The target is the Rep protein from Treponema, or possibly one domain of it: MYFSKKRIKALSEIIQNSGTTSIKSTFDIGWCDVLELKDTVDILFHAWSIFWKKQYYSRHLAFKGILRRLRITYDTKKECCKPYISLLVLLPTGDTDIRNIEHRLYIAWIKALGQHTDAAVSVAVIEKEAMEETVRVFCTADTIKHSERNDEPTRVGRAIEECIKAAKGRHRFVAVGGLFKNI

The starting binder is a nanobody (VHH): QVQLQESGGGLVQAGGSLRLSCAASGRTSSLAWMGWFRQAPGKEREFVAAVWIPGGLTYYADSVKGRFTISRDNAKNTVFLQMNSLKPEDTAVYYCAGRRAASLSRRPEEYDYWGKGTQVTVSS

In silico complex, binder last:
């Protein structure tokens, strides 16, 4: 778990007291073979760096707070993985065109990836009633999203864990920015 | 809608060097990857090297690491393969390939665009 109960509570309070819109967003790179996961995670983070640098310098999207996590969905039967960046974001205003934001994020993301069609960006508003639960789930979820099968470890599951272990030395799996810093 | 044209192949003695070029034209902004595959007679086409165009990351087959270097000139949409310390087993037709998907693939069936190939022959 990346956050203590105290930090999760503090994060929830910042978001609830902001008076602005909060969103969840995902940035994926499409499915890859499990054997390519390590390299695809490297590409994902490098694309994020390109994407984020453009946002910082151009100020196209003014995020008041950002919490970023790596997530990986895997399909053990097909031996394929989908690594993606998951965000929890505090926007600067509460009167926000979410579909326009999703489109603008998508355009910036595909430019960072090299403009192909199999990547996706999703954006969902976090409803006020679901805020505490959404933040808690976001902060406590595992990096790897399993298909919820048997408890027995699989050859694919072990390969994924080894790739993740190797990638932790090169990438921050959790990053915090803006108002979410120093909590 | 992407055309790839290789050049630089030829005959070289073992231990020698060659530099292959691949010029891309057309809708080149649609490519996330450019790379090289090779095919020896009677063998399947195999991955040699690739470069991720937006960020310049490079990847190599184990058999060529330390001997081959892939590089790019984004201003001219050109990718190069510098092949040093060539061995007879490097003899093959070398193909330039382009991939639109952002994830890395070393499998030929995952590449969308192909050049016609250039012969590299390494004599012993």
């Amino acid at each position: 778990m990346y956050f203590s109960k105290k930090r999760i509570k503090a994060l929830s309070e910042i978001i609830q007291n902001s008076g602005t819109t909060s969103i969840k967003s995902t940035f994926d790179i499409g499915w890859c073979d499990v054997l390519e996961l390590k390299d695809t995670v490297d590409i994902l983070f490098h694309a994020w760096s390109i994407f984020w640098k453009k946002q910082y310098y151009s100020r196209h999207l003014a995020f008041k707070g950002i919490l970023r996590r790596l997530r990986i969905t895997y399909d053990t039967k097909k031996e394929c993985c989908k690594p993606y960046i998951s965000l929890l974001v505090l926007l600067p205003t509460g009167d926000t065109d979410i579909r326009n934001i999703e489109h603008r994020l998508y355009i910036a993301w595909i430019k960072a990836l090299g403009q192909h069609t199999d990547a996706a960006v999703s954006v969902a508003v976090i409803e006020k009633e679901a805020m505490e639960e959404t933040v808690r789930v976001f902060c406590t979820a595992d990096t790897i999203k399993h298909s919820e099968r048997n408890d027995e470890p699989t050859r694919v599951g072990r390969a994924i864990e080894e790739c993740i272990k190797a990638a932790k030395g090169r990438h921050r799996f959790v990053a915090v920015g803006g108002l979410f810093k120093n909590i | 809608q992407v055309q790839l044209q290789e050049s630089g192949g030829g005959l070289v003695q073992a231990g020698g060097s060659l530099r292959l070029s691949c010029a891309a034209s057309g809708r080149t902004s649609s490519l996330a990857w450019m790379g090289w595959f090779r095919q020896a007679p009677g063998k399947e086409r195999e991955f040699v090297a690739a470069v991720w165009i937006p960020g310049g990351l490079t990847y190599y087959a184990d058999s060529v690491k330390g001997r081959f270097t892939i590089s790019r000139d984004n201003a001219k949409n050109t990718v190069f393969l510098q092949m040093n310390s060539l061995k007879p087993e490097d003899t093959a037709v070398y193909y330039c390939a382009g991939r639109r998907a952002a994830s890395l693939s070393r499998r030929p069936e995952e590449y969308d665009y192909w050049g016609k190939g250039t012969q590299v022959t390494v004599s012993s």

The target site has a hydrophobic helical patch around Ile43, Ala47 and Ile50, the acidic Glu36 and Asp39 beside it, and a loop carrying Gly114, Gln115 and His116. Residues are numbered sequentially along each chain, without an antibody scheme. All structures and binding effects here are model predictions, and experiments might show something different. Each round is compared with the reference, the best design so far, which at first is the starting nanobody.

What does Y59V do in CDR2?

It is predicted to be deleterious and is not kept. Tyr59 rests against the target's Asp39, whereas the valine variant cannot be placed reliably on the target. A short, branched side chain probably lacks the reach of the ring.

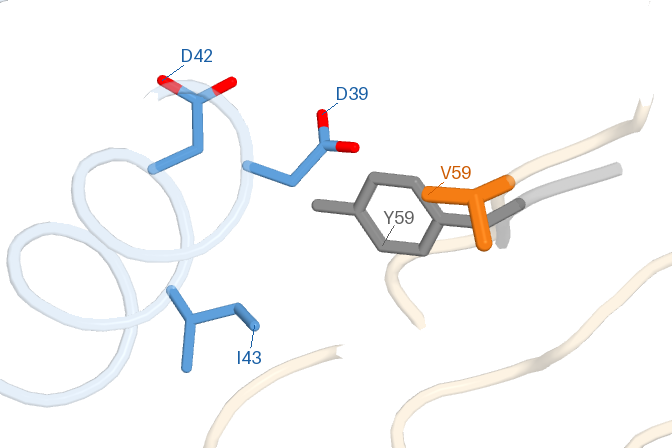
Y59V is shown with the old side chain in gray, the new one in orange, and target residues Asp39, Asp42 and Ile43 in blue. Each close-up shows one of several predicted models, with close polar atoms joined by dashes; the text counts only contacts that most of the models share.

How does W52Q fare in the same loop?

Predicted affinity is lower, so Trp52 stays. Its indole covers the target's Ile43, His46, Ala47 and Ile50, and with glutamine no dependable binding arrangement emerges. This largely hydrophobic patch seems poorly served by a smaller, polar side chain.

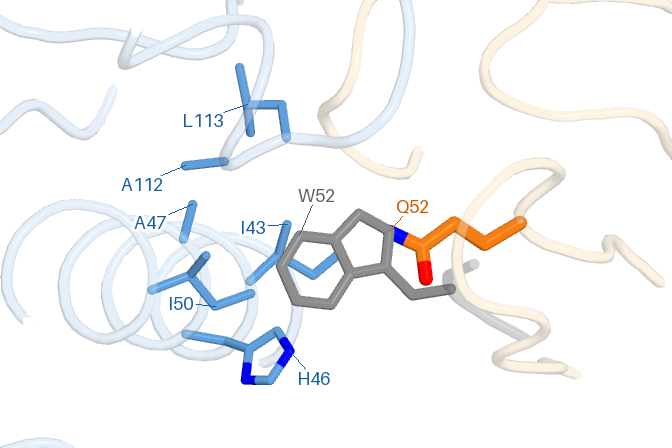
W52Q is shown beside target residues Ile43, His46, Ala47 and Ile50.

What follows from R106G in CDR3?

The variant is predicted to bind more weakly and is dropped. Arg106 forms salt bridges with the target's Glu36 and Asp39. Glycine has no side chain to pair with these acids, which plausibly explains why the modelled complex becomes uncertain.

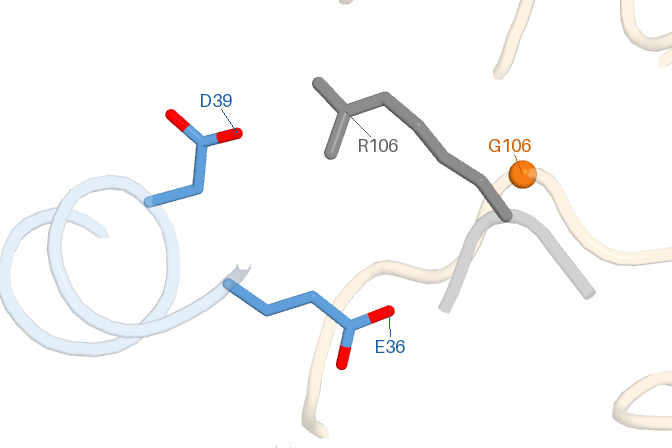
R106G appears with target residues Glu36 and Asp39.

What happens with A102V/S103H?

The pair brings a predicted loss, and the reference stands. Ala102 nestles against the target's Ile29, Leu113 and His116, with a backbone hydrogen bond to His116, while Ser103 grazes Ile29, Trp31, Cys32 and Thr40. The variant has no trustworthy placement. Crowding is possible, but neither replacement can be singled out.

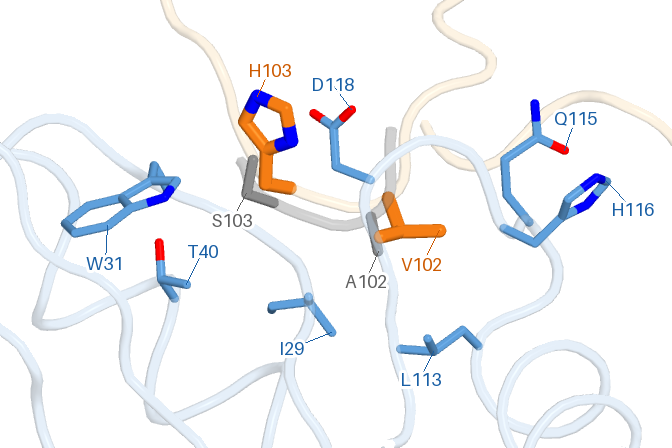
A102V/S103H is shown among target residues including Ile29, Trp31, Thr40, Leu113 and His116.

And with Y59S/R100Y?

Predicted affinity decreases, and both replacements are discarded. In the reference, Tyr59 leans on the target's Asp39 and Arg100 only brushes His116; the variant's contacts are unresolved. Losing the Tyr59 ring may matter, as with valine, though R100Y could also contribute.

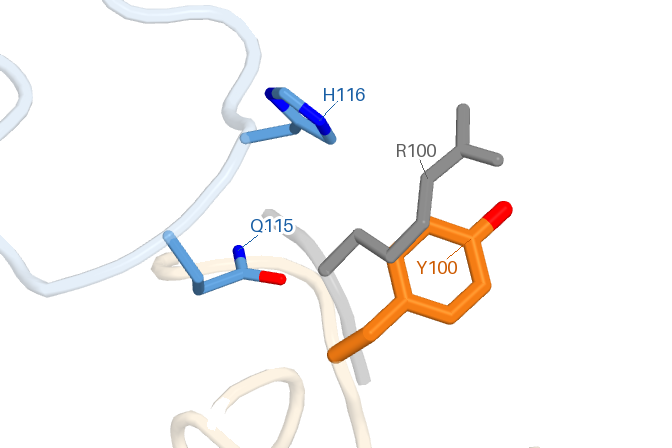
R100Y is drawn near target residues Gln115 and His116.

What is the effect of A102G?

It is predicted to be deleterious, so alanine remains. Glycine removes the methyl group from a residue lying against the target's Ile29, Leu113 and His116, and no convincing complex results. Lost packing or a more flexible loop could be responsible.

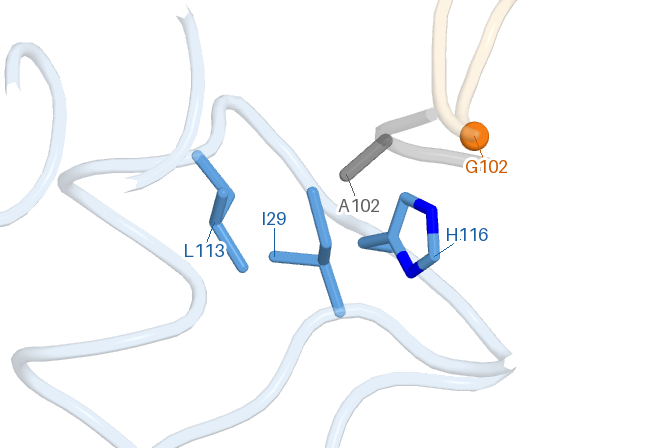
A102G is shown with target residues Ile29, Leu113 and His116.

How does the design respond to S30D in CDR1?

The replacement is predicted to be neutral and is not adopted. Serine and aspartate both skim the target's Gly114 and Gln115, so the added charge apparently finds neither a partner nor an obstacle.

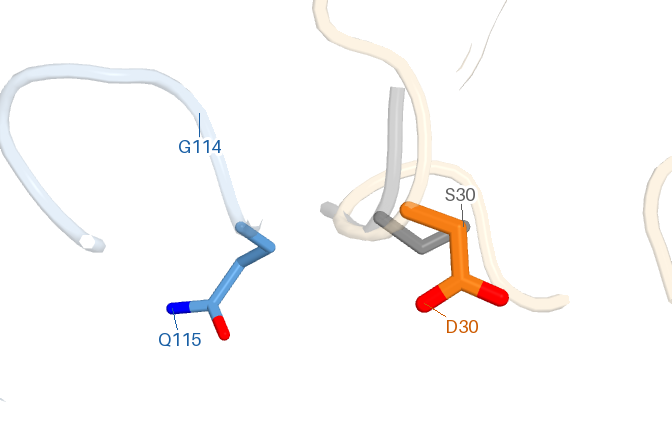
S30D appears beside target residues Gly114 and Gln115.

What does L104I do in CDR3?

Predicted affinity is higher, and this design becomes the reference. Leu104 lies against the target's Asp39, while Ile104 meets Glu36 as well. Branching closer to the backbone may fit better against the nonpolar stems of these acidic side chains.

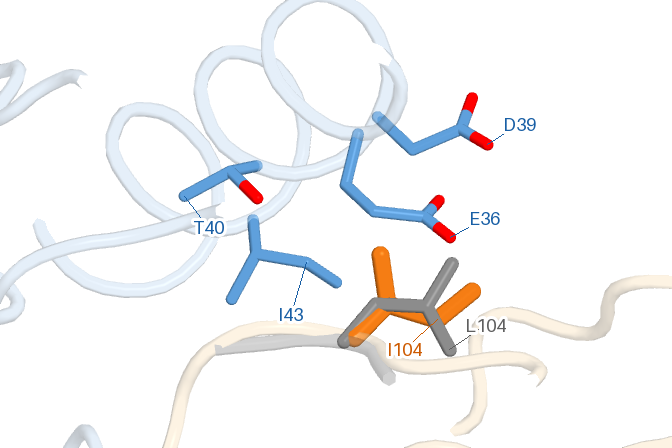
L104I is shown with target residues Glu36, Asp39, Thr40 and Ile43.

What comes of adding S29I/Y59L?

There is a large predicted loss, and the pair is rejected. Ser29 lightly touches the target's Gln115, and Tyr59 now lies against both Asp39 and Ile43. How the variant would sit is unclear. Another setback on removing Tyr59 suggests that its ring matters, although the share due to S29I is unknown.

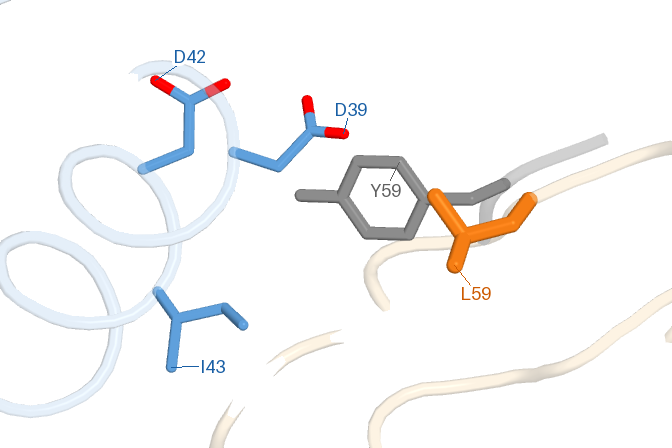
Y59L is drawn with target residues Asp39, Asp42 and Ile43.

How does S30I compare with the reference?

It is predicted to bind far more weakly, so serine stays. In this reference Ser30 sits against the target's His116, while the isoleucine variant yields no reliable complex. Since aspartate is tolerated in the starting design, the trouble may be branched, hydrophobic bulk beside a polar loop.

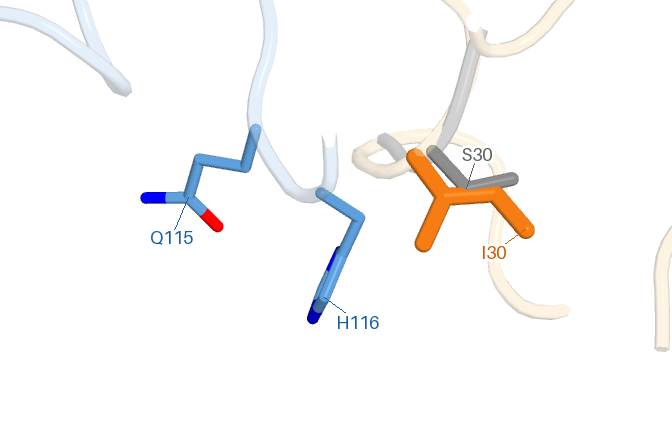
S30I is shown near target residues Gln115 and His116.

What about E110R in CDR3?

Predicted affinity increases greatly, and E110R joins L104I in the reference. Glu110 has no lasting contact with the target, whereas Arg110 forms a salt bridge with its Asp33. Reversing the charge probably suits this acidic region, which also includes Glu36 and Asp39. Elsewhere, the binder's Ser103 settles against target Cys32 and Thr40, and Arg106 adds a backbone hydrogen bond to Glu36.

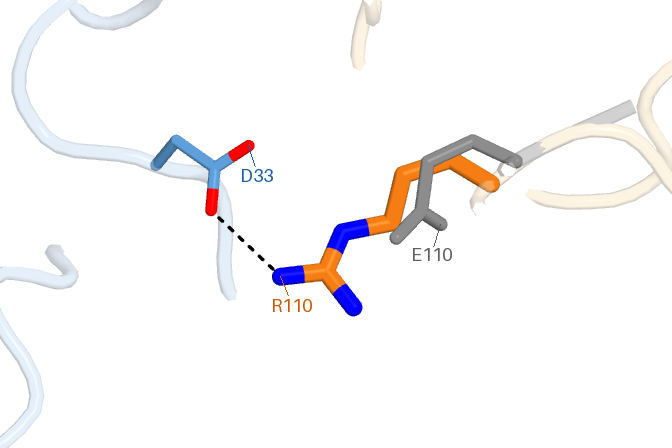
E110R appears with target residue Asp33.

What does W33I/A101S do across CDR1 and CDR3?

The pair is predicted to be beneficial, and both replacements are carried forward. The binder's Trp33 presses on target Ile43, which Ile33 hardly reaches. Position 101 stays in faint contact, moving from the target's His116 and Asp118 to Ile29 and Gln115.

Those contacts alone do not explain the gain, but others shift. The binder's Ala32 forms a backbone-to-backbone hydrogen bond with target Gly114, Trp52 hydrogen-bonds to the backbone of Leu113, and Pro54 meets Gly114. Meanwhile, Ala102 loses its packing against His116, as does Ser103 against Cys32 and Thr40. The nanobody may be reseating along the target's backbone, though neither replacement can be credited alone.

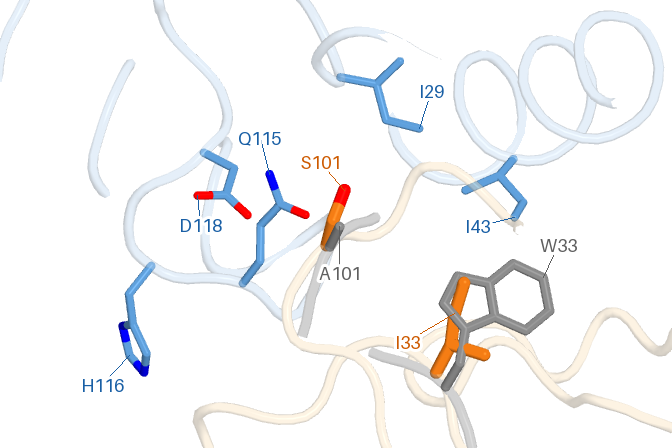
W33I/A101S is shown with target residues Ile29, Ile43, Gln115, His116 and Asp118.

Where does G55I/I104F lead?

Predicted affinity is about the same, and the reference is retained. Gly55 grazes the target's Ile50, while Ile55 lies against His46 and Ile50. Ile104 contacts target Asp39, Thr40 and Ile43; Phe104 contacts Glu36, Asp39 and Ile43 and makes a backbone hydrogen bond to Thr40.

The binder's Tyr59 also gains a hydrogen bond to target Asp42, but Pro54 lifts off Gly114, and Leu57 off Asp42 and Ile43. The gains and losses may simply cancel.

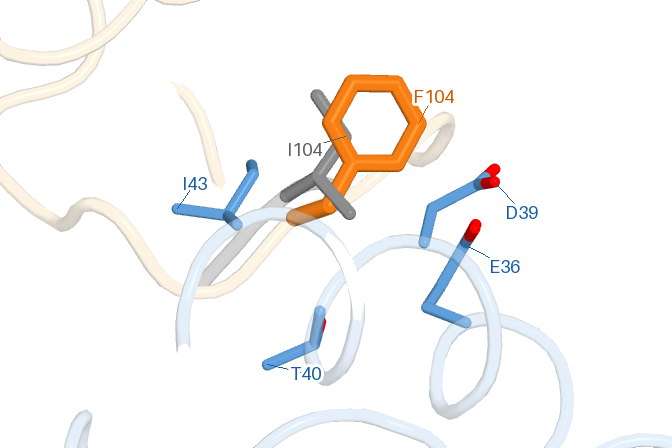
I104F is drawn beside target residues Glu36, Asp39, Thr40 and Ile43.

What happens when W52Y exchanges one aromatic residue for another?

Predicted affinity is much lower, and tryptophan is kept. Trp52 now spans the target's Ile43, His46, Ala47, Ile50 and Leu113 and hydrogen-bonds to the Leu113 backbone. The tyrosine variant cannot be positioned with confidence. Taken with the glutamine result, this suggests that the breadth and shape of the indole matter, beyond aromatic character alone.

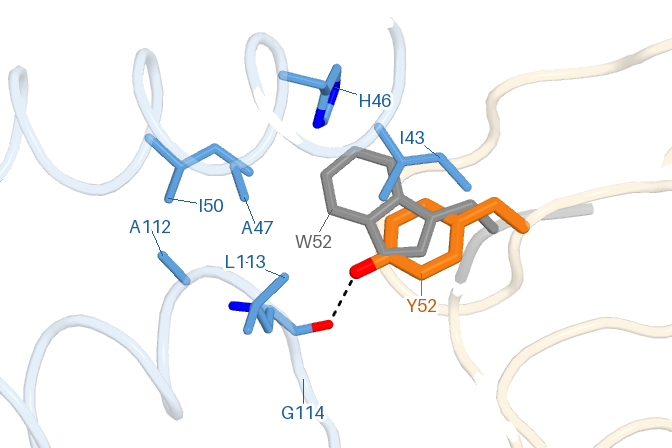
W52Y is shown among target residues including Ile43, His46, Ala47, Ile50 and Leu113.

How does S29Y/S103M turn out?

This round gives a predicted loss and is not carried forward. Ser29 makes a backbone hydrogen bond to the target's His116, whereas Tyr29 merely brushes Gly114 and Gln115. Ser103 hydrogen-bonds to the backbone of target Trp31, and Met103 trades that for packing against Ile29, Trp31, Cys32 and Thr40.

The binder's Ala102 regains its packing and backbone hydrogen bond with His116, but Ala32 loses its bond to Gly114, Pro54 leaves Gly114, and Tyr59 leaves Ile43. The new contacts apparently do not repay those lost, and either replacement could be responsible.

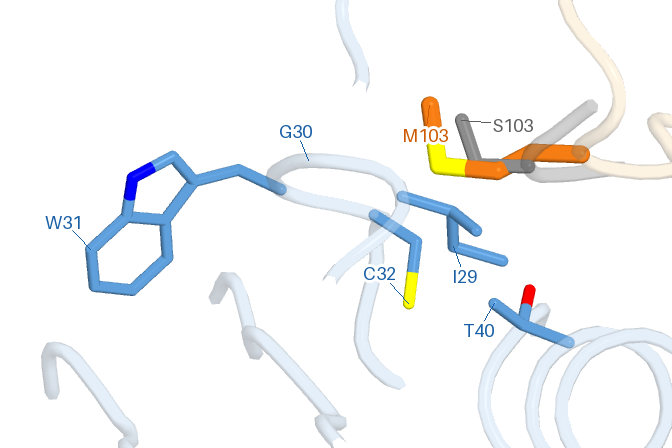
S103M appears with target residues Ile29, Gly30, Trp31, Cys32 and Thr40.

Which design is best overall?

It carries W33I/A101S/L104I/E110R, has a confidently modelled interface, and is predicted to bind far more tightly than the starting nanobody.

Its sequence is: QVQLQESGGGLVQAGGSLRLSCAASGRTSSLAIMGWFRQAPGKEREFVAAVWIPGGLTYYADSVKGRFTISRDNAKNTVFLQMNSLKPEDTAVYYCAGRRSASISRRPERYDYWGKGTQVTVSS

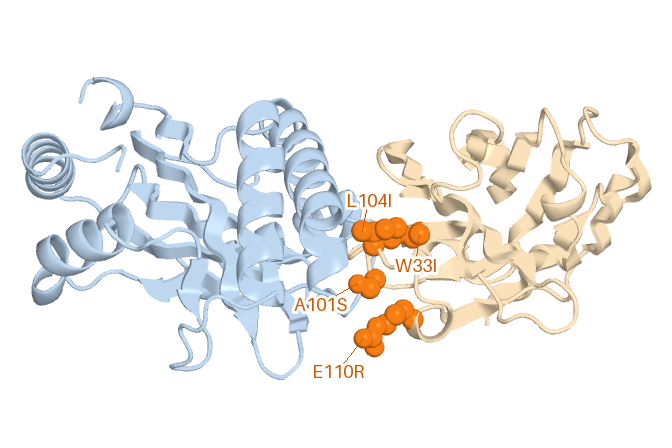
The whole final complex shows the target in pale blue, the binder in pale orange, and the side chains that differ from the start as orange spheres.

What does this target want from a binder?

The predictions favor tryptophan at binder position 52 over the hydrophobic helical patch, supported by Leu57 and the ring of Tyr59, with isoleucine at 104 against the target's Asp39, Thr40 and Ile43. They favor positive charge facing the acidic region: Arg106 pairs with Glu36 and Asp39, and Arg107 and Arg110 with Asp33. Along the target's loops they favor small residues, with the binder's Ser29, Ala32, Ala102 and Ser103 making hydrogen bonds that involve backbone atoms. Ile33 and Ser101 are supported only as a pair.

The predictions argue against replacing Trp52 or Tyr59, putting glycine at 102 or 106, or placing isoleucine at 30. Larger residues at 29, 102 and 103 also look unfavorable, though that evidence comes only from paired replacements. Added bulk can create contacts in one place while costing them in another, so the whole modelled interface needs checking after each change.